# Substitutions in a minibinder against the fluoride channel FluC

The starting design is an 84-residue helical minibinder that lies against the fluoride-specific ion channel FluC from Demequina.

Target sequence: MTTLTWILAALACGLGATMRYGIAHLDPEPRFPWTTVVSNAIGSAVLGAVAAALGSGASTSVGLVVGAGFAGGLTTFSTLAVDAVVLLHERRTSAFWWYLGGTLTVGVLAAFAGFAVWSTATA

Starting binder sequence: NEIKEIIKILIKIAKGMLEEEREFLIRITSIQKAILSILHHHHPSSPSLLEIILEIGIKEEEKDIKDIDLHYEVLEEIEEELDQ

A model of the two together, with the target as the first chain:
């Protein structure tokens, strides 16, 4: 990876994190974390598009800049893993499956949509 | 039992994800701070849009690093409880 690629990734991450911050402030005290779901859905769609671009010959720099940088700043996937551990440890099995299943379903669908949009747009 | 083993596997996965995210964020924030320093040198009178984006991004990412450290501690506490 070149220094330029890392500079671009840092700029993209800042943009993604700022977007996440802005989305979170649409409903600062939610009863349900819908803003987090929105941020992660957008990030998943971006990752799906990046996967399609890489599959069609785009530079691996796109993966670092857009995938790890922008989508990484926008999403909170490590928090998802920790939340799943906490819910299961607290014996909140219904909440665990609803949260994990719902979030993964939305993420997979968003990623597929992003993949399909990019593939169609670049055909 | 089965639930304990599942939780232990999830902890291992979550710790790995937290460690990778922390390392990435430290590198990214170092680069962002360097860029911001250069921008302030060239535009000292008023912040550009890029400076504002970087300032917000750095603030949020440093909060994320603190949250990662807290989450890692929670995982270690849960892991210790399971080993008793």
């Amino acid at each position: 990876m070149t220094t330029l690629t890392w500079i671009l990734a840092a700029l993209a991450c800042g943009l993604g994190a700022t977007m996440r911050y802005g989305i979170a402030h649409l409903d600062p005290e939610p009863r349900f974390p819908w803003t987090t779901v929105v941020s992660n859905a957008i990030g998943s769609a971006v990752l799906g598009a990046v996967a399609a671009a890489l599959g069609s010959g785009a530079s691996t720099s796109v993966g670092l800049v857009v995938g790890a940088g922008f989508a990484g700043g926008l999403t909170t996937f490590s928090t998802l893993a920790v939340d799943a551990v906490v819910l299961l440890h607290e014996r909140r099995t219904s909440a665990f499956w609803w949260y994990l299943g719902g979030t993964l379903t939305v993420g997979v669908l968003a990623a597929f949509a992003g993949f399909a949009v990019w593939s169609t747009a670049t055909a | 039992n089965e639930i304990k083993e599942i939780i232990k596997i999830l902890i291992k996965i979550a710790k790995g994800m937290l460690e990778e995210e922390r390392e990435f964020l430290i590198r990214i924030t170092s680069i962002q701070k360097a860029i911001l320093s250069i921008l302030h040198h060239h535009h000292p009178s008023s912040p550009s849009l890029l400076e504002i984006i970087l300032e917000i991004g750095i603030k949020e990412e440093e909060k994320d690093i603190k949250d990662i450290d807290l989450h890692y501690e929670v995982l270690e506490e849960i892991e210790e409880e399971l080993d008793q």

The binder's first helix runs from target Leu88 and His89, past Ser78, to a nonpolar patch around Trp6, Ala10 and Leu11. Its second helix returns past target Thr18, Arg20 and Val82, with binder Asp64 forming a salt bridge to Arg20. Every structure and binding outcome here is computed, not measured.

Each variant is compared with the baseline, the best design up to that point.

## Valine in place of Ile7

Predicted affinity following valine in place of binder Ile7 is maintained relative to the baseline. Although shorter by a carbon, valine still reaches target Leu88 and His89, and binder Ile3 gains contact with target Arg91. The starting design remains the baseline.

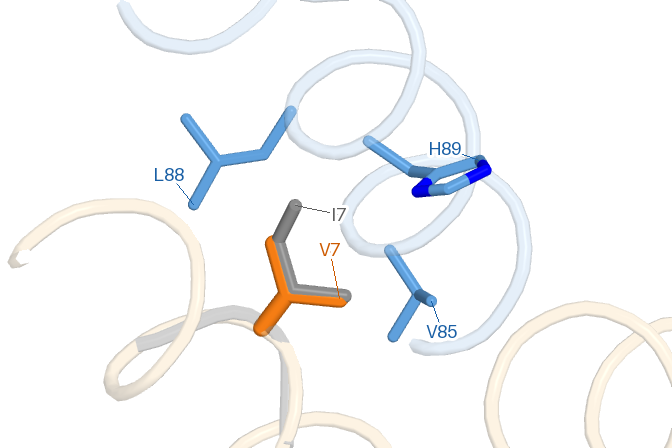
Valine (orange) in place of binder Ile7 (gray), with target Val85, Leu88 and His89 in blue. Here and below, any dashes link polar atoms that lie close in one sampled model; the discussion ignores those that don't recur across predictions.

## Valine in place of Leu50

With valine in place of binder Leu50, modelled binding comes out about equal to the baseline. Either side chain only grazes target Leu11 from the second helix, so there is probably little to lose. Leucine stays.

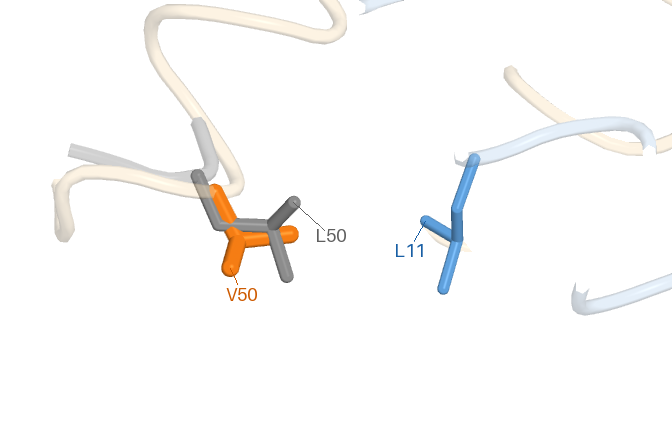
Valine in place of binder Leu50, with target Leu11.

## Alanine in place of Glu81

According to the structural model, alanine in place of binder Glu81 leaves binding essentially unaffected. The hydrogen bond to target His89 disappears, and alanine makes no lasting contact. That bond seems to be worth little, perhaps because water can satisfy both partners. The baseline is unchanged.

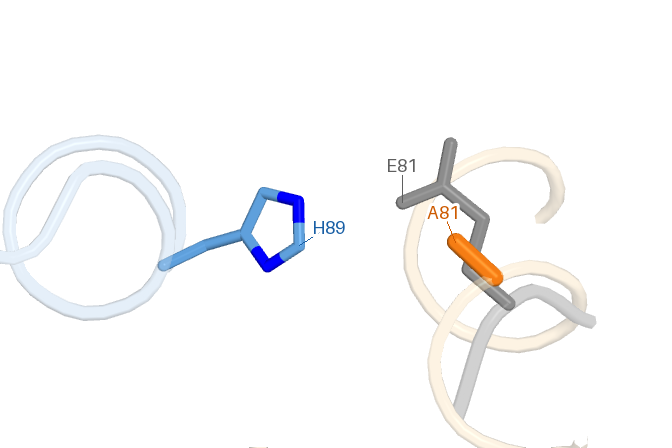
Alanine in place of binder Glu81, with target His89.

## Tyrosine in place of Arg27

Computed affinity following tyrosine in place of binder Arg27 holds near the baseline level. Tyrosine rests against target Trp6 as arginine does, suggesting that either flat group can cover the indole. Binder Ile6 loses contact with target Leu88. Arginine is retained.

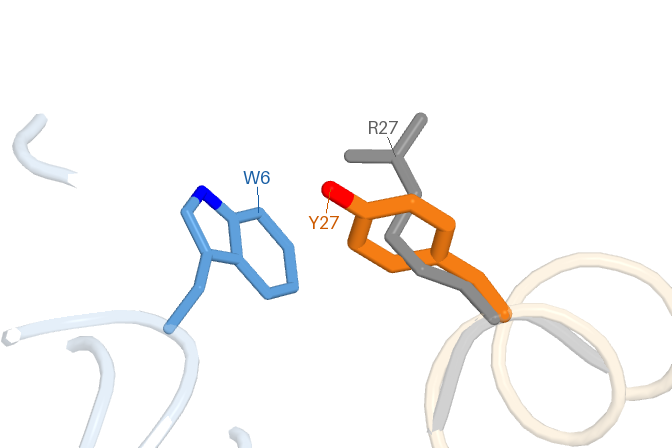
Tyrosine in place of binder Arg27, with target Trp6.

## Methionine in place of Leu10, tryptophan in place of Ile56

With methionine in place of binder Leu10 and tryptophan in place of Ile56, predicted binding roughly matches the baseline. Methionine keeps leucine's contact with target Phe96 and adds Ala84, Val85 and Leu88, while tryptophan, like isoleucine, meets target Thr18. Binder Glu60 gains a salt bridge to target Arg20, and binder Ile6 leaves target Leu88. Broader contact brings no net advantage, and neither substitution is kept.

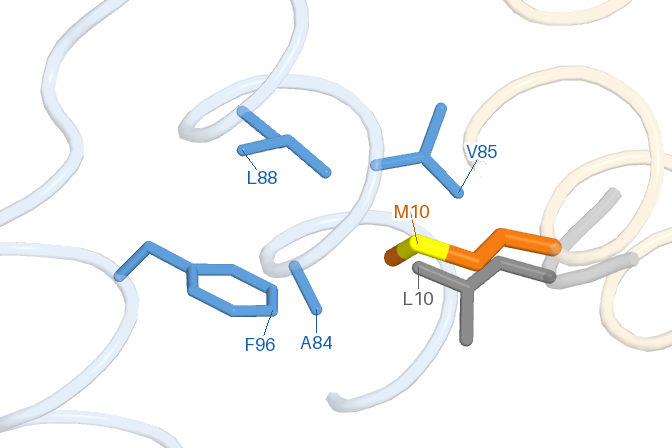
Methionine in place of binder Leu10, with target Ala84, Val85, Leu88 and Phe96.

## Phenylalanine in place of Met17, asparagine in place of Gln32

In the model, phenylalanine in place of binder Met17 with asparagine in place of Gln32 leaves binding much as it is. Methionine spans target Phe77, Ser78 and Ala81, whereas phenylalanine meets only Ser78. Asparagine preserves glutamine's packing and backbone hydrogen bond at target Ala10, so the shorter amide appears adequate. The pair is not carried forward.

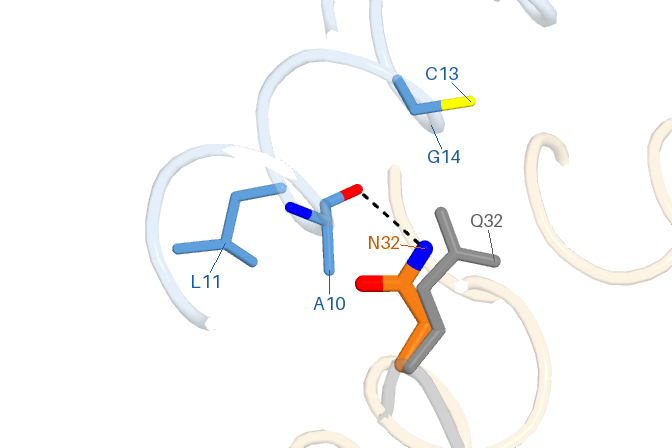
Asparagine in place of binder Gln32, with target Ala10, Leu11, Cys13 and Gly14.

## Methionine in place of Ile28, leucine in place of Val74

Predicted affinity following methionine in place of binder Ile28 and leucine in place of Val74 increases over the baseline. Position 28 still sits against target Trp6, Ala10 and Cys13, and position 74 still only brushes target Val86. The new contacts lie elsewhere: binder Phe24 reaches target Cys13, binder Gly57 makes a backbone hydrogen bond to target Thr18, and binder Glu60 forms a salt bridge with target Arg20.

Flexible, unbranched methionine may let the helices settle better, but its effect cannot be separated from leucine's. Both enter the baseline.

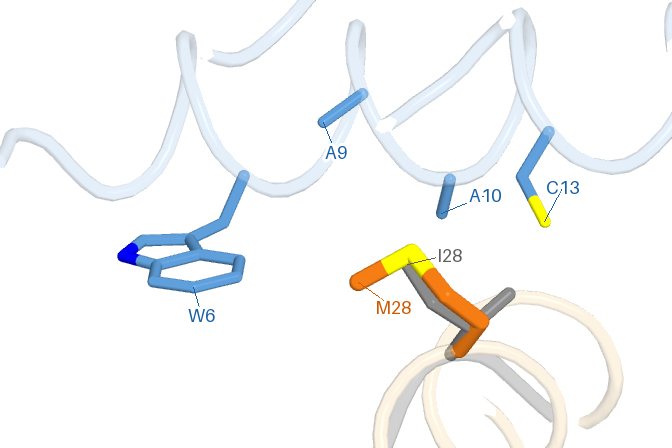
Methionine in place of binder Ile28, with target Trp6, Ala9, Ala10 and Cys13.

## Valine in place of Ile7, on the updated baseline

With valine in place of binder Ile7, computed binding again comes out about equal to the baseline. As before, contacts with target Leu88 and His89 persist, and binder Ile3 picks up target Arg91. Isoleucine stays.

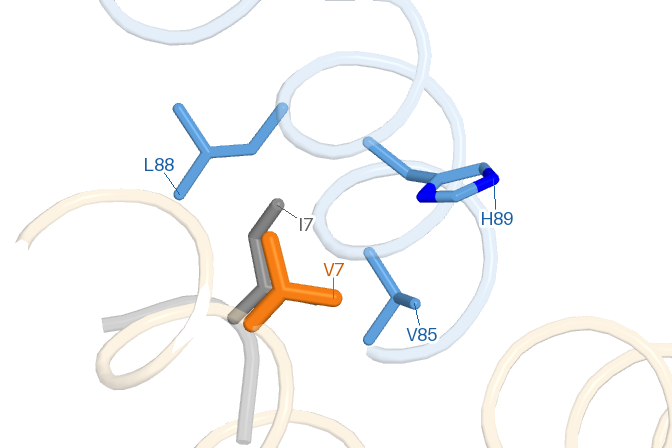
Valine in place of binder Ile7, with target Val85, Leu88 and His89.

## Valine in place of Leu10

According to the structural model, valine in place of binder Leu10 decreases binding. The side chain trades target Phe96 for Val85, and binder Ile7 loses target His89. Leucine and methionine both reach Phe96, so valine may be too short; its branching near the backbone also suits a helix less well. Leucine is retained.

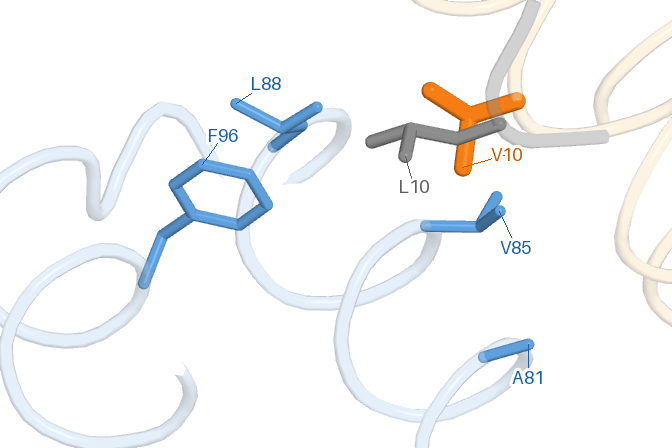
Valine in place of binder Leu10, with target Ala81, Val85, Leu88 and Phe96.

## Methionine in place of Ile53

Expected affinity following methionine in place of binder Ile53 is maintained. Methionine keeps the contact with target Leu15 and extends onto Gly14 and Thr18, while the backbone hydrogen bond to Thr18 persists. The extra coverage apparently adds little, and the baseline stands.

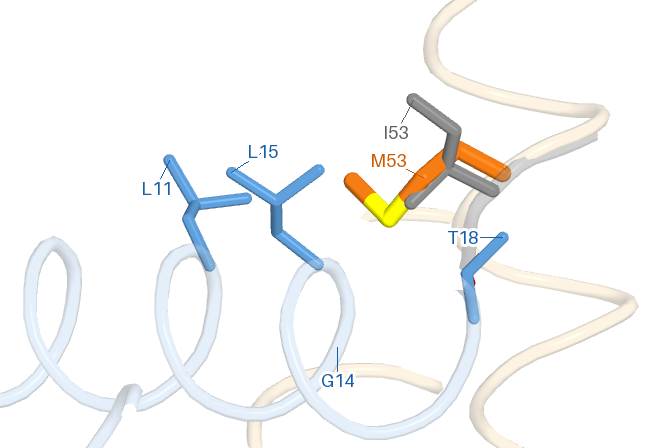
Methionine in place of binder Ile53, with target Leu11, Gly14, Leu15 and Thr18.

## Isoleucine in place of His71

With isoleucine in place of binder His71, predicted binding comes out stronger than for the baseline. Histidine meets target Val82 alone, whereas isoleucine covers Ala81 too, and a hydrocarbon plausibly suits these nonpolar residues better than a polar ring. Binder Leu18 gains target Phe77, and hydrogen bonds form from binder Glu21 to the target Ser78 backbone and from binder Asp64 to target Thr79.

Meanwhile, binder Ile7 releases target Leu88 and His89, and binder Leu10 releases target Phe96, suggesting that the central gains outweigh these peripheral contacts. Ile71 is carried forward.

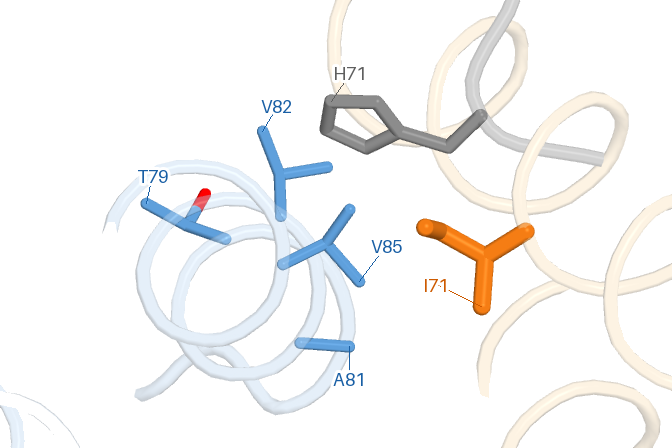
Isoleucine in place of binder His71, with target Thr79, Ala81, Val82 and Val85.

## Alanine in place of Ile68

In the structural model, alanine in place of binder Ile68 increases binding. Isoleucine lies against target Ser78, which alanine hardly reaches. However, binder Glu21 gains a hydrogen bond to the target Phe77 backbone, and binder Asp64 gains one to target Thr76 and, through its own backbone, to Ser78. Removing bulk probably lets these polar partners approach. Alanine joins the baseline.

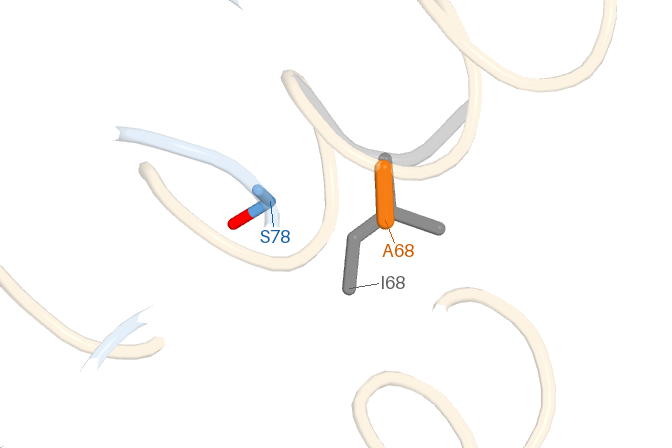
Alanine in place of binder Ile68, with target Ser78.

## Tryptophan in place of Leu18, leucine in place of Arg27

Predicted affinity following tryptophan in place of binder Leu18 and leucine in place of Arg27 decreases sharply from the baseline. Position 18 keeps target Phe77 and Ser78 and adds Ala81, and position 27 stays on target Trp6. Yet binder Ala14 and Met17 lose target Phe77, and binder Glu21 loses its hydrogen bond to that residue's backbone. Crowding by the large indole is a plausible cause, although neither substitution is tested alone. Both are dropped.

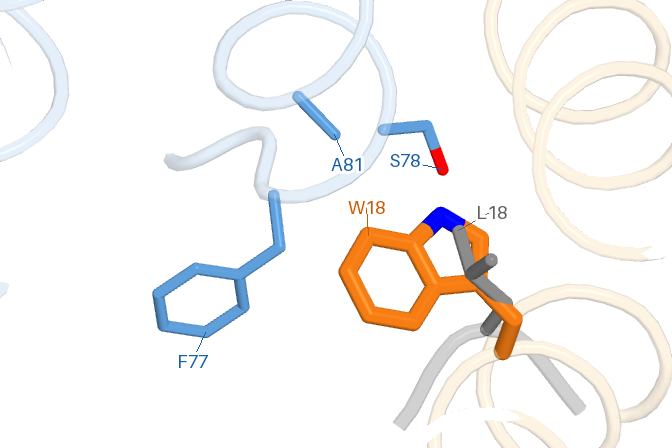
Tryptophan in place of binder Leu18, with target Phe77, Ser78 and Ala81.

## Threonine in place of Glu51, asparagine in place of Ile71

With threonine in place of binder Glu51 and asparagine in place of Ile71, modelled binding comes out far weaker than for the baseline. Position 51 has no stable target contact in either form. Asparagine keeps target Val82 but gives up Ala81, and target Phe77 loses its contacts with binder Ala14 and Leu18 and its backbone hydrogen bond to binder Glu21. Binder Ile6 and Ile7 return to the area of target Leu88.

The result fits a preference for a nonpolar residue at 71, though threonine could also unsettle the helix. Neither is kept.

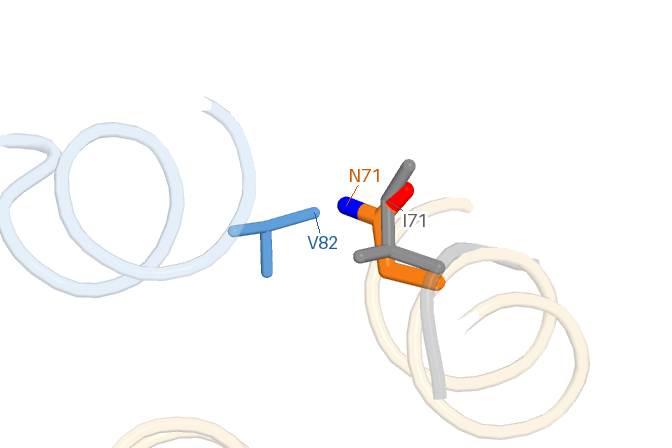
Asparagine in place of binder Ile71, with target Val82 and the earlier binder superimposed on the new pose.

## Valine in place of Glu61, serine in place of Ala68

According to the model, valine in place of binder Glu61 with serine in place of binder Ala68 greatly decreases binding. Glutamate rests on target Ala17, while valine only skims it and Cys13. Serine, like alanine, scarcely meets target Ser78. Binder Glu21 loses its packing against Ser78 and binder Phe24 leaves target Cys13 and Gly72, although binder Met28 gains target Ala9.

Both new residues favor helices less than those they replace, which may shift the fit, but the contacts do not identify which is responsible. The baseline is unchanged.

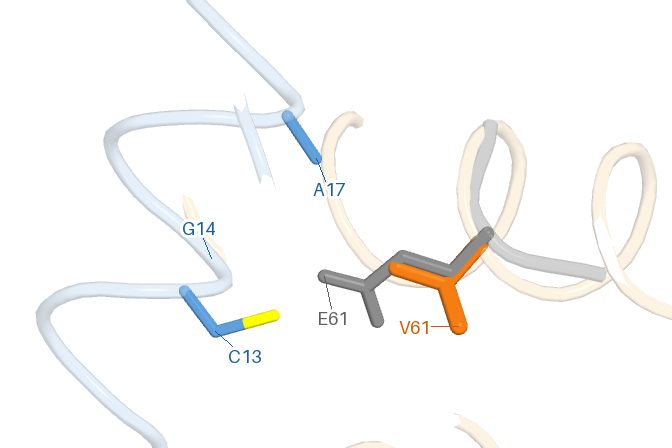
Valine in place of binder Glu61, with target Cys13, Gly14 and Ala17.

## Histidine in place of Gln32

Computed affinity following histidine in place of binder Gln32 falls far below the baseline. Histidine retains the packing and backbone hydrogen bond at target Ala10 and adds Cys13. However, binder Ile35 and Leu54 lose target Leu11, and binder Ile53 no longer rests against target Thr18. The rigid ring may prop apart surfaces that an amide allows to close. Glutamine stays.

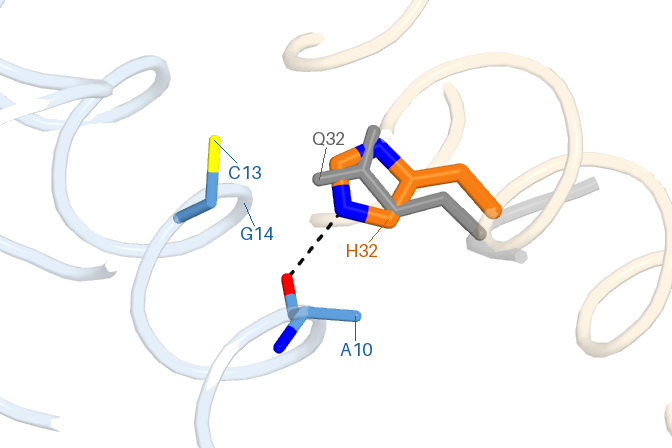
Histidine in place of binder Gln32, with target Ala10, Cys13 and Gly14.

## The resulting design

Best binder sequence: NEIKEIIKILIKIAKGMLEEEREFLIRMTSIQKAILSILHHHHPSSPSLLEIILEIGIKEEEKDIKDADLIYELLEEIEEELDQ

This design carries methionine in place of Ile28, alanine in place of Ile68, isoleucine in place of His71 and leucine in place of Val74. Its predicted binding is far better than that of the starting design, and its interface is modelled with confidence.

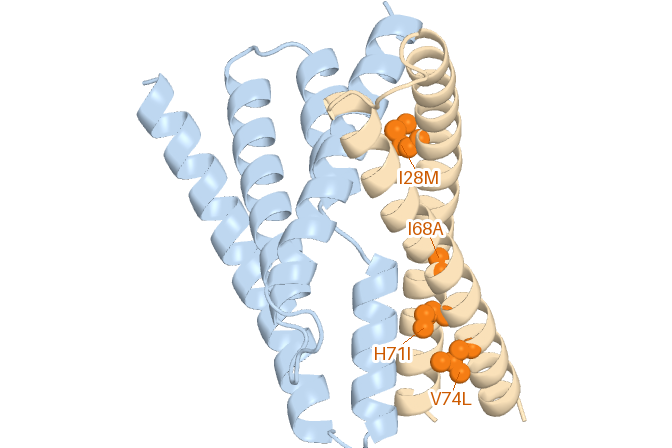
The final complex, with the target pale blue, the binder pale orange and side chains that differ from the start as orange spheres.

## What this target wants from a binder

The predictions favor a close polar fit around target Thr76 to Thr79. Binder Glu21 and Asp64 supply the hydrogen bonds, and Asp64 and Glu60 pair with target Arg20. Acidic side chains look well suited there, though no variant replaces them. Around this network, the predictions favor small alanine at binder position 68, nonpolar isoleucine at 71 against target Ala81 and Val82, and binder Ala14, Met17 and Leu18 against target Phe77.

At the patch from target Trp6 to Leu15, the favored surface is nonpolar, built from binder Phe24, Met28, Ile31, Ile35, Ile53 and Leu54, with an amide at 32 bonding to the target Ala10 backbone. Binder Met28 is supported only together with Leu74, which ends up against target Val85. Binder positions 7, 27, 50, 53 and 81 tolerate the single substitutions tried.

The predictions argue against histidine at binder position 32 and, while that end of the helix engages the target, valine at 10. Paired substitutions also suggest caution with a bulky ring at 18, a polar residue at 71, and valine at 61 combined with serine at 68. Overall, they favor side chains that let neighboring residues settle onto the target over those that merely add contacts of their own.